# Fitting a minibinder to a Burkholderia RHS repeat protein

The surface our binder covers is a broad run of β-strands and connecting loops on an RHS repeat protein from Burkholderia. It mixes aliphatic and aromatic side chains with scattered charges, many of them arginines. The binder is a 94-residue, four-helix miniprotein.

Target sequence: RYDSRGQLVAIVDASGSEARFEYDDAQQLVAVRLPTGLRVELEYDHLRRLIARKAPDGTTTSYRYGARGELLRIVQGDRETRLDYDARLRSSEIVLPGGARFRRQVDVLGRLLEETGPDGQCTRFDYRAGPDNPRGALRTITRP

Starting binder: DLRYDFAFSSDDPLEAFANLLRFLIRLKRRDPRENPGVLFFFVQEFADRVEERWSGPARDEALHKAYFLLAELQRNPSREMLEDAYERLEAMRR

Backbone model:
Amino acid sequence: RYDSRGQLVAIVDASGSEARFEYDDAQQLVAVRLPTGLRVELEYDHLRRLIARKAPDGTTTSYRYGARGELLRIVQGDRETRLDYDARLRSSEIVLPGGARFRRQVDVLGRLLEETGPDGQCTRFDYRAGPDNPRGALRTITRP
Amino acid sequence: DLRYDFAFSSDDPLEAFANLLRFLIRLKRRDPRENPGVLFFFVQEFADRVEERWSGPARDEALHKAYFLLAELQRNPSREMLEDAYERLEAMRR
Repeated sequence: RYDSRGQLVAIVDASGSEARFEYDDAQQLVAVRLPTGLRVELEYDHLRRLIARKAPDGTTTSYRYGARGELLRIVQGDRETRLDYDARLRSSEIVLPGGARFRRQVDVLGRLLEETGPDGQCTRFDYRAGPDNPRGALRTITRP
Repeated sequence: DLRYDFAFSSDDPLEAFANLLRFLIRLKRRDPRENPGVLFFFVQEFADRVEERWSGPARDEALHKAYFLLAELQRNPSREMLEDAYERLEAMRR
């Protein structure tokens, strides 16, 4: 369901339960009212990037960004997820709170070329533009 | 949460992530201007539920995908990016 501005204001799940979406005057999503009546709150910085999500149970998720706009940290209490990038934002690594490391390489269009898991297993993705896929749709995948 | 029930009908965390991607793609198809905050909300909800439901490597596999998706949405909240992510995931699962 959408309001007169075309913004999503409610969604109904398969059980018939409804969640409602609340926006500020700048059309940023600032709250979600859950079917339970409880409320998730969202906060943004001056660049309109999400910096905090406050769950009804008191859990707060914080998001930190680098000077290039890249997401660097997700913090929930003492649990931290870290992301690191190279200079061109083509290579990245994520370290989950338990220490598991995943690495990624993307092309100039931001498409995933390679993903390496904590055990060193590498998955590669190959793309090829053609008449049927002008964006260069996924052509092949190479698994470890 | 409302959407996680739909996405979490599966016992497989990667299938649950695929369901999340399908849901986000549907939102973008209905309105290409879909507010990025709504997408962020559902991805973080998914991540929280992954941590509640699974442990070990299966949890880590879904959780990192969710957080990389969140990072990508911050930079490129397009339907094309979501569709590419879905195609990659389904190719991996075959």

The binder's N-terminal loop begins beside target I11, V12 and D13. Helix 2 runs from target F21 toward R53 and R79, helix 3 crosses target L71, I94, L96 and F102, and helix 4 reaches target L112, F125 and I141.

All structures and binding changes here are computed predictions, not measurements. Mutations always refer to the binder, and each trial is compared with the parent sequence, the best design up to that point.

## Trial 1: F68M + E80R + R88E

F68M + E80R + R88E is predicted to be indistinguishable from the parent sequence in binding. On helix 3, M68 keeps the phenylalanine's contacts with target I94 and R104 but loses L83. On helix 4, R80 gives up the contact with target R135, while E88 leaves target F125 but still touches L112 and hydrogen-bonds to Y127. The lost contacts seem dispensable, and the starting design remains the parent.

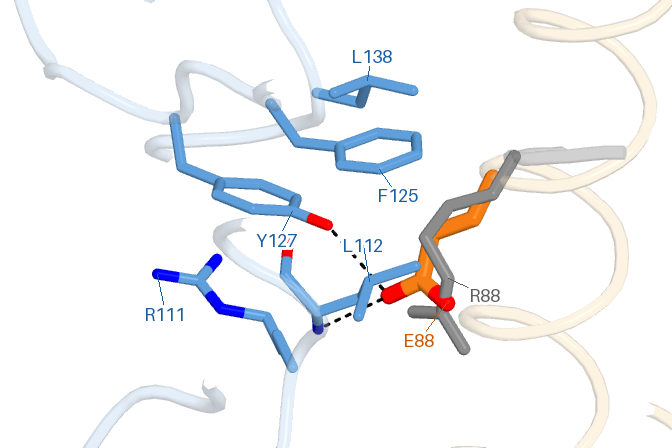
R88E beside target L112, F125 and Y127, with the old side chain gray, the new one orange and target residues blue. Here and below, any dashes link polar atoms that lie close in one sampled model; the text follows the consensus of the predictions, so the two can differ.

## Trial 2: D48E + E51R + H64Y

Predicted binding after D48E + E51R + H64Y is about the same. Helix 2 loses its salt bridges from position 48 to target R53 and from position 51 to target R79, which now faces a like charge. Both new residues hydrogen-bond to target Q76. On helix 3, Y64 trades target L96 for I94 and adds a hydrogen bond to R104. Gains and losses may cancel, and the parent stays.

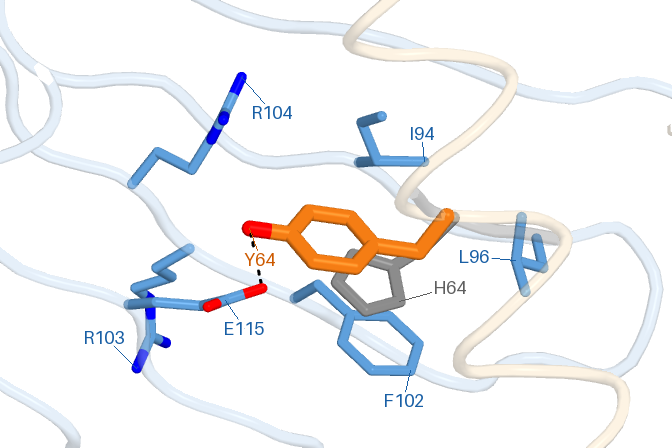
H64Y among target I94, L96, F102, R104 and E115.

## Trial 3: E61R + H64Y

With E61R + H64Y, the binder is predicted to rank alongside the parent sequence. Replacing E61 on helix 3 removes a like charge near target E115, but the arginine finds no lasting partner. Y64 reproduces the histidine's contacts with target L96, F102 and E115. Easing the apparent repulsion brings no visible reward, so neither mutation is kept.

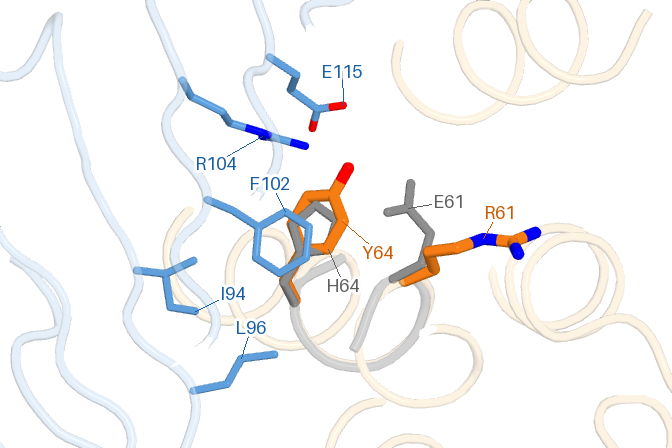
H64Y and E61R near target L96, F102 and E115.

## Trial 4: D1Y + L2F

The D1Y + L2F variant is predicted to have impaired binding. At the N-terminus, D1 only grazes target L34, and Y1 makes no stable contact. The larger change is next door: L2 lies against target I11, V12 and D13, whereas F2 moves to target A19, L34 and P35. The ring may be a poor fit for the leucine's site, though the pair is not tested separately. Both are discarded.

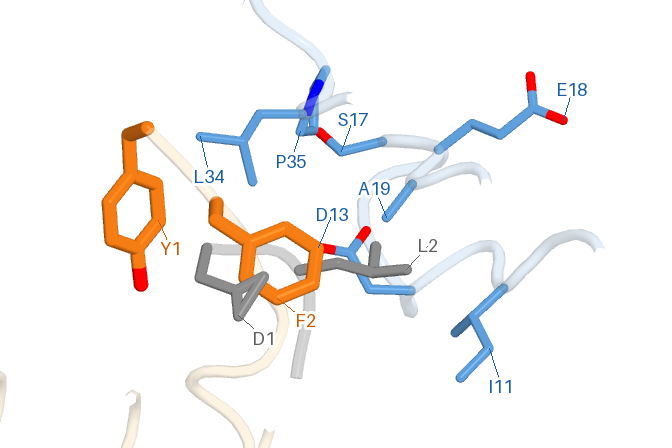
L2F and D1Y near target I11, D13, A19, L34 and P35.

## Trial 5: E45W + E51D

Per the model, E45W + E51D probably leaves recognition of the target intact. On helix 2, W45 gives up a salt bridge and merely brushes target R53, while the shorter D51 still pairs with target R79. Binder D48 also pairs with target R53, which may explain why this loss is tolerated. The parent is unchanged.

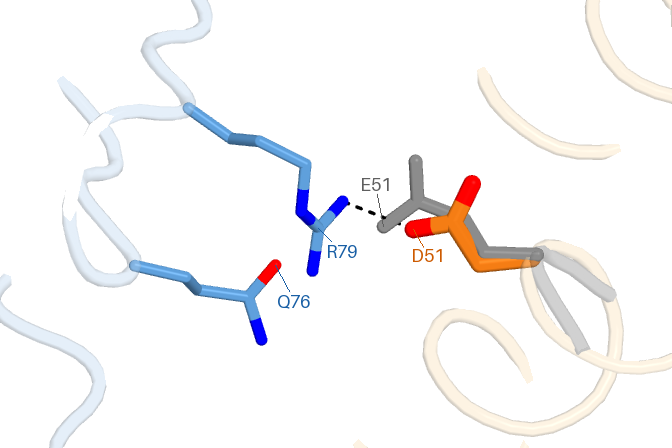
E51D beside target Q76 and R79.

## Trial 6: N35S + F68M

N35S + F68M is expected to have no real effect on binding. In the loop before helix 2, N35 rests on target Y23 and hydrogen-bonds to the backbone of Q27. The shorter serine hardly reaches either, although binder V38 picks up the Y23 contact. M68 again loses target L83 without apparent cost. Neither mutation is carried forward.

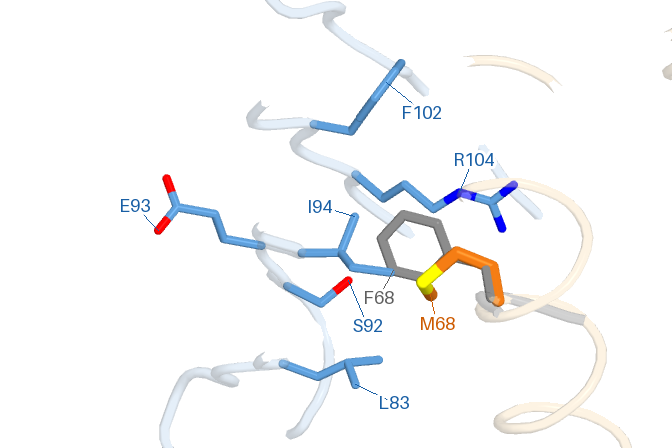
F68M among target L83, I94 and R104.

## Trial 7: R30M + R88L + A91Q

R30M + R88L + A91Q is predicted to bind no differently from the parent sequence. Position 30, on helix 1, is only lightly engaged with either side chain. L88 cannot hydrogen-bond to target Y127, but it keeps L112 and F125 and adds L138, so hydrocarbon seems an adequate substitute there. Q91 exchanges target I141 and a backbone hydrogen bond to R143 for contact with L138. The parent stands.

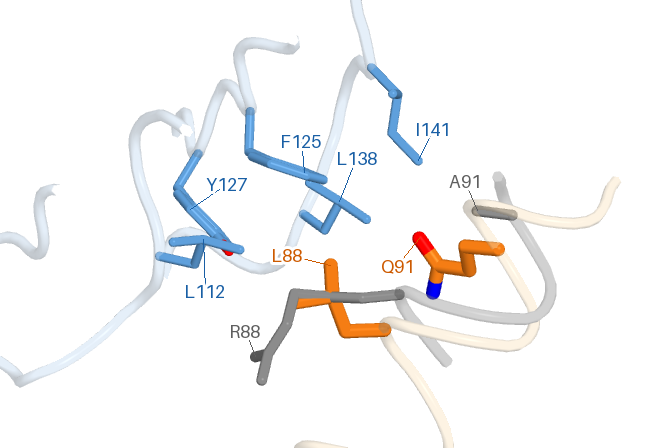
R88L and A91Q near target L112, F125, Y127, L138 and I141.

## Trial 8: L63F + D84E

Computed binding after L63F + D84E is essentially the same. On helix 3, F63 touches target L96 just as the leucine does, so its extra bulk finds no new partner. On helix 4, E84 keeps the aspartate's charge but loses its salt bridge to target R135, suggesting that this pairing contributes little. Neither is kept.

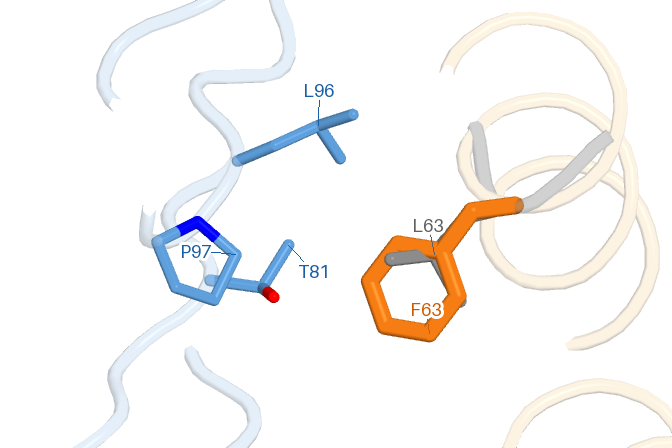
L63F beside target T81, L96 and P97.

## Trial 9: D31N + H64Q + F68W

With D31N + H64Q + F68W, the binder is predicted to rank above the parent sequence. W68 keeps target L83, I94 and R104 and extends to Y85, S92 and E93, as one might expect of a broader ring on an open sheet. Q64 retains the hydrogen bond to target E115 and adds contact with I94.

In the loop after helix 1, D31 only skims the target, whereas N31 rests against target Y2 and hydrogen-bonds to the backbone of G6. Its amide can donate a hydrogen bond, which a carboxylate cannot. Binder E34 also gains a hydrogen bond to target Y2. The credit cannot be divided, and all three mutations enter the new parent sequence.

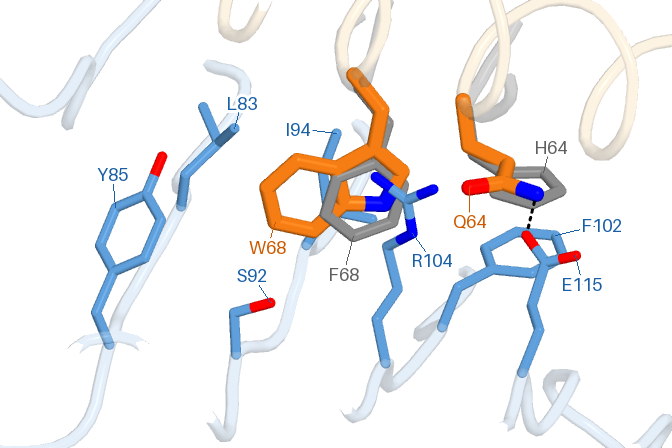
F68W and H64Q among target L83, Y85, S92, I94, F102, R104 and E115.

## Trial 10: R30E + M92E

For the R30E + M92E variant, predicted binding is unchanged. Position 30 brushes target Y2 with either charge. Near the end of helix 4, E92 keeps the backbone hydrogen bond to target R143 and adds packing against F125 and I141, but brings its carboxylate near target E115. These effects may offset each other, and the pair is not adopted.

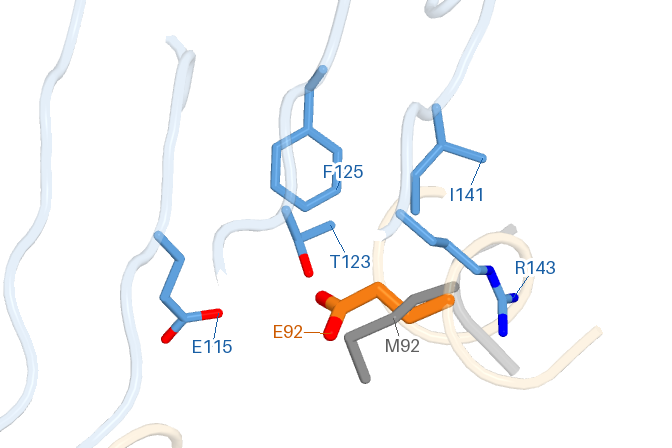
M92E near target E115, F125, I141 and R143.

## Trial 11: L70F + M92E

Per the model, L70F + M92E probably enhances recognition of the target. On helix 3, L70 touches only target Y63, while F70 also reaches L50 and L71, a hydrophobic cluster well suited to an aromatic ring. E92 again lies against target F125 and I141 near E115, this time without the bond to R143.

Far away, binder L2 gains contact with target Y2 and a backbone hydrogen bond to V12, which binder R3 now also touches. Since M92E brings no gain in trial 10, L70F is the likelier cause, though it is never tested alone. Both join the parent sequence.

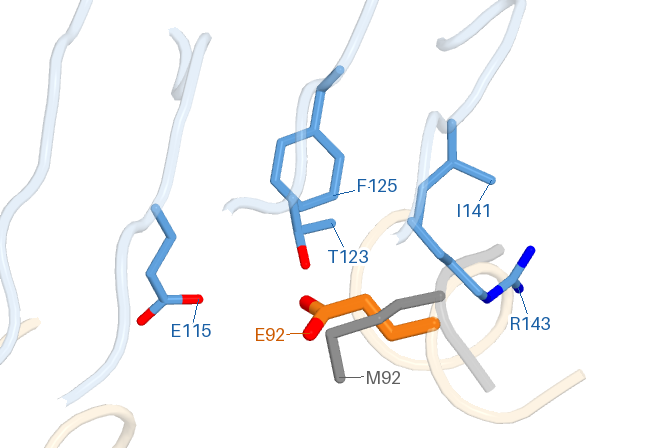
M92E with target E115, F125, I141 and R143.

## Trial 12: F42Y + K65E

F42Y + K65E is predicted to weaken binding. On helix 2, Y42 keeps target I11 and F21 but adds a hydroxyl to a nonpolar site. On helix 3, K65 forms a salt bridge with target E115; E65 pairs with target R104 instead and faces E115 as a like charge. Binder L2 and R3 also lose their recently gained contacts. Either mutation could be responsible, and both are dropped.

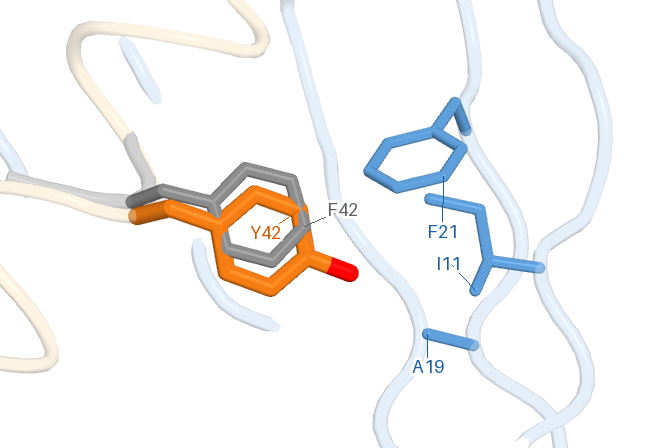
F42Y against target I11, A19 and F21.

## Trial 13: L2Q + Y67F + F70Y

L2Q + Y67F + F70Y is predicted to bind more loosely than the parent sequence. The helix 3 rings keep their partners: F67 still covers target I74, T81 and I94, adding L96, and Y70 occupies the same cluster as F70. Polar Q2, however, loses target Y2, I11 and V12, and binder R3 and Y4 lose their hydrogen bonds to the target backbone. Release of the N-terminus is a plausible cause, although the hydroxyl changes may also matter. The parent stays.

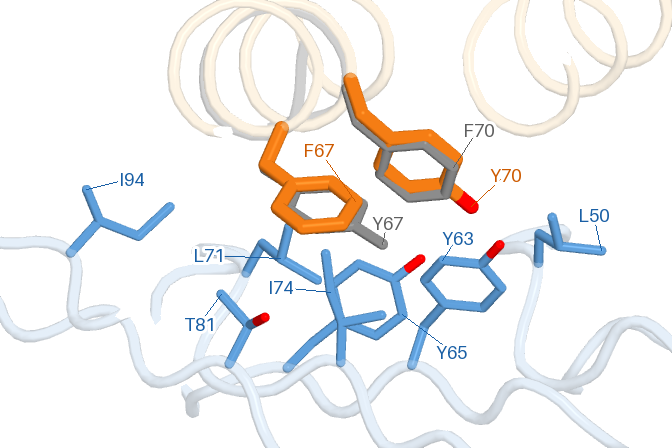
Y67F and F70Y among target L50, Y63, L71, I74, T81 and I94.

## Trial 14: A71I + E87M + R94Q

Modelled binding after A71I + E87M + R94Q is about the same. On helix 3, I71 keeps target L71 and adds L83, but binder W68 loses target Y85, so the added bulk may simply redistribute packing. On helix 4, M87 loosens the contact with target L138, and the terminal Q94 loses a backbone hydrogen bond to target R143. None is retained.

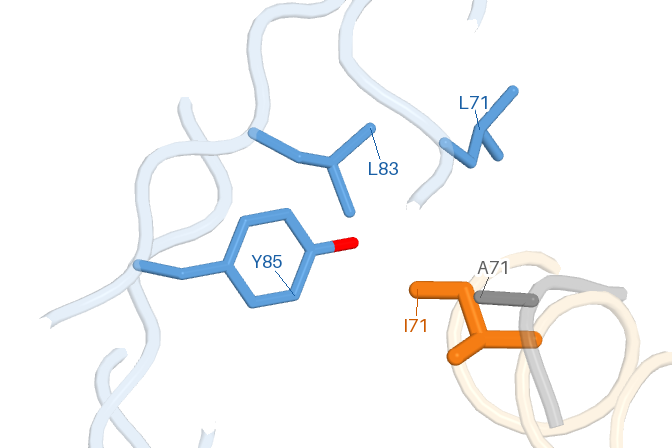
A71I beside target L71, L83 and Y85.

## Trial 15: Q44Y + R75Q

With Q44Y + R75Q, the binder is expected to rank below the parent sequence. On helix 2, Q44 touches target R53 and hydrogen-bonds to Y63. The tyrosine keeps R53 but leaves Y63 for target L42 and L50, and binder D48 loses its bond to target Q76. On helix 3, Q75 drops the arginine's hydrogen bond to the backbone of target R68. The new hydrophobic contacts apparently do not repay the polar ones lost, and the parent remains.

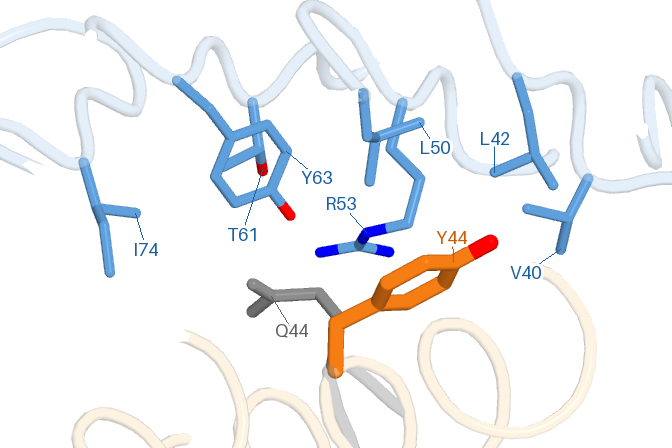
Q44Y among target L42, L50, R53 and Y63.

## Trial 16: D1E + N35R + W68R

Binding is computed to be impaired in the D1E + N35R + W68R variant. Position 1 stays out of contact. R35 hydrogen-bonds to the backbone of target A26 and Q27, but leaves Y23 and approaches target R48. Binder R68 hydrogen-bonds to target S92, but gives up the tryptophan's packing on L83, Y85 and E93 and sits near target R104. Both arginines thus trade packing for a like-charged neighbor, a plausible cost, and the N-terminus also loosens. All three are discarded.

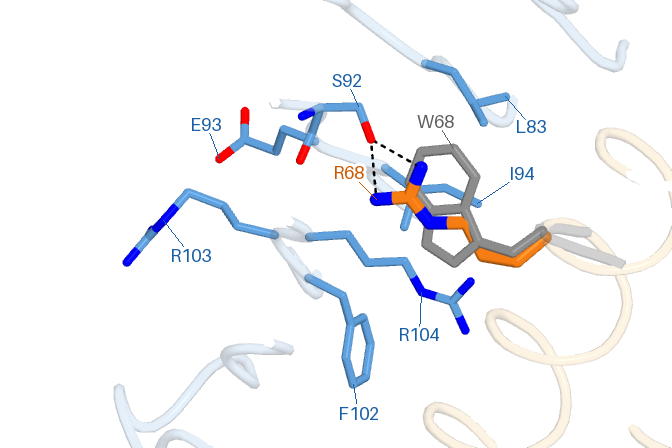
W68R among target L83, S92, E93, I94 and R104.

## Trial 17: L2I + D84R

Per the model, L2I + D84R probably preserves recognition of the target. I2 loses target I11 but keeps Y2 and the backbone hydrogen bond to V12. Unlike phenylalanine or glutamine, another branched aliphatic residue seems able to hold the N-terminus in place. Position 84 has no lasting contact with either charge. The parent is unchanged.

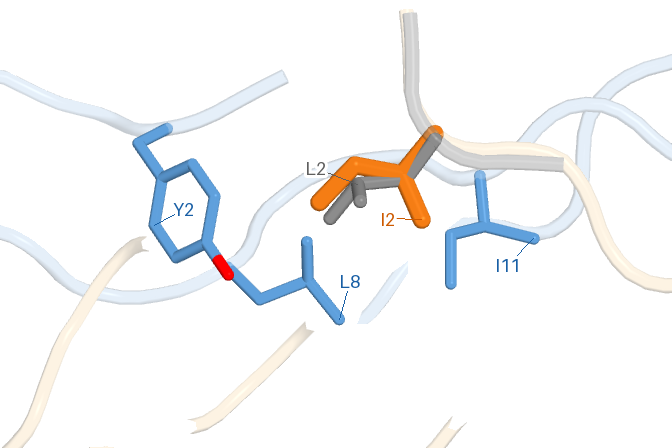
L2I near target Y2, L8 and I11.

## Trial 18: R30F + N31W + R88I

R30F + N31W + R88I is predicted to weaken binding sharply. R30 rests on target Y2 in the parent, but F30 hardly reaches it. W31 touches target Y2 and L8 while losing the hydrogen bond to G6, and binder L2 and R3 lose nearby contacts. I88 keeps target L112 and F125. Crowding around target Y2 is the likelier culprit, though the contacts do not fully explain so large a drop. None is kept.

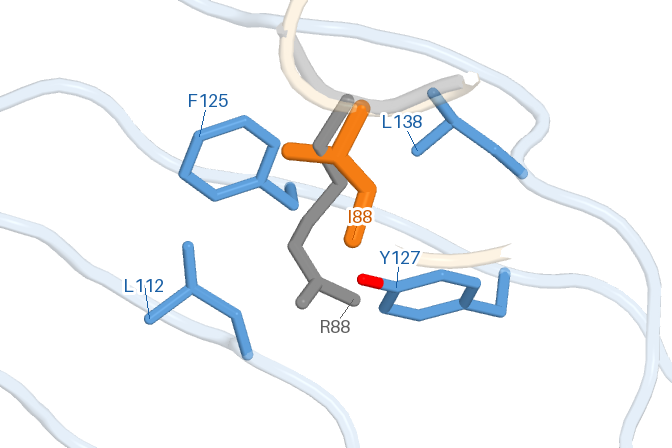
R88I beside target L112, F125, Y127 and L138.

## Trial 19: R3F + R88W

R3F + R88W is predicted to bind less tightly than the parent sequence. W88 keeps target L112 and F125, adds R111 and hydrogen-bonds to Y127. F3, however, loses the arginine's contact with target V12 and its hydrogen bond to the backbone of D13. Binder L2 and Y4 also lose their backbone pairing with target V12. The detached N-terminus probably outweighs anything gained on helix 4, and the parent stays.

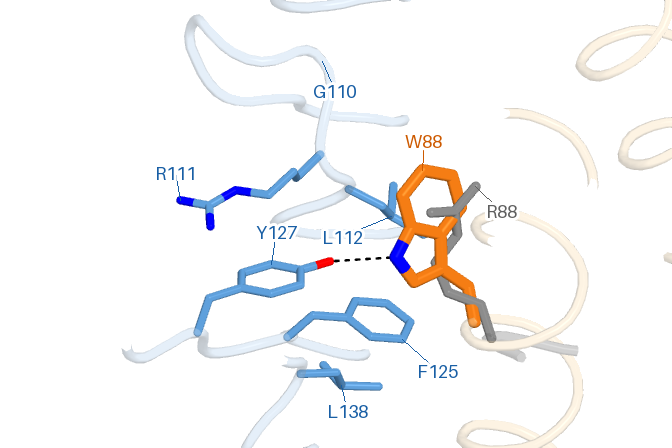
R88W among target R111, L112, F125 and Y127.

## The final design

The best design comes from trial 11 and carries D31N + H64Q + F68W + L70F + M92E. It is predicted to bind better than the starting design, with a confidently modelled interface.

Final binder: DLRYDFAFSSDDPLEAFANLLRFLIRLKRRNPRENPGVLFFFVQEFADRVEERWSGPARDEALQKAYWLFAELQRNPSREMLEDAYERLEAERR

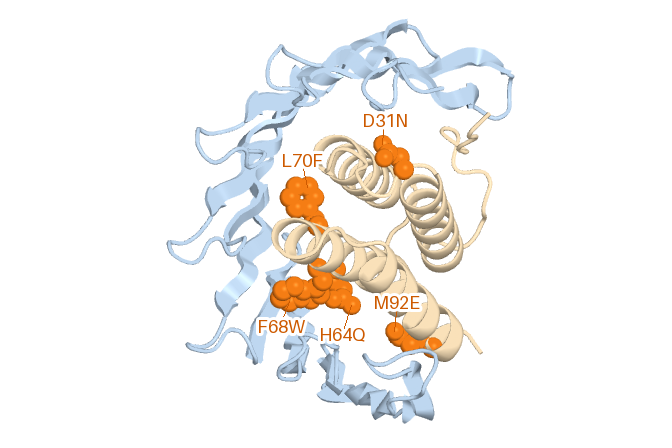
The final complex, with the target pale blue, the binder pale orange and the side chains that differ from the start as orange spheres.

## What this target wants from a binder

The predictions favor broad aromatic coverage from helix 3: tryptophan at binder position 68 across target L83, Y85 and I94, and phenylalanine at 70 against target L50, Y63 and L71. Binder Y67, F41 and F42 supply further packing. Since every mutation was tested in combination, these individual preferences are inferences.

The predictions also favor an N-terminus paired with the backbone of target V12, with leucine or isoleucine at binder position 2 and arginine at 3. Most variants with weaker predicted binding disturb this segment.

Around the packing, the favored design keeps specific polar partners: binder N31 with the backbone of target G6, Q44 with target Y63, Q64 and K65 with target E115, and R75 with the backbone of target R68. Helix 4 and the individual salt bridges of helix 2 appear more forgiving.

The predictions argue against bulky rings at binder positions 2, 3, 30, 31 and 44, glutamine at 2, arginine at 35 or 68, and F42Y combined with K65E. Larger side chains look most useful where they reach new target surface while leaving existing hydrogen bonds in place.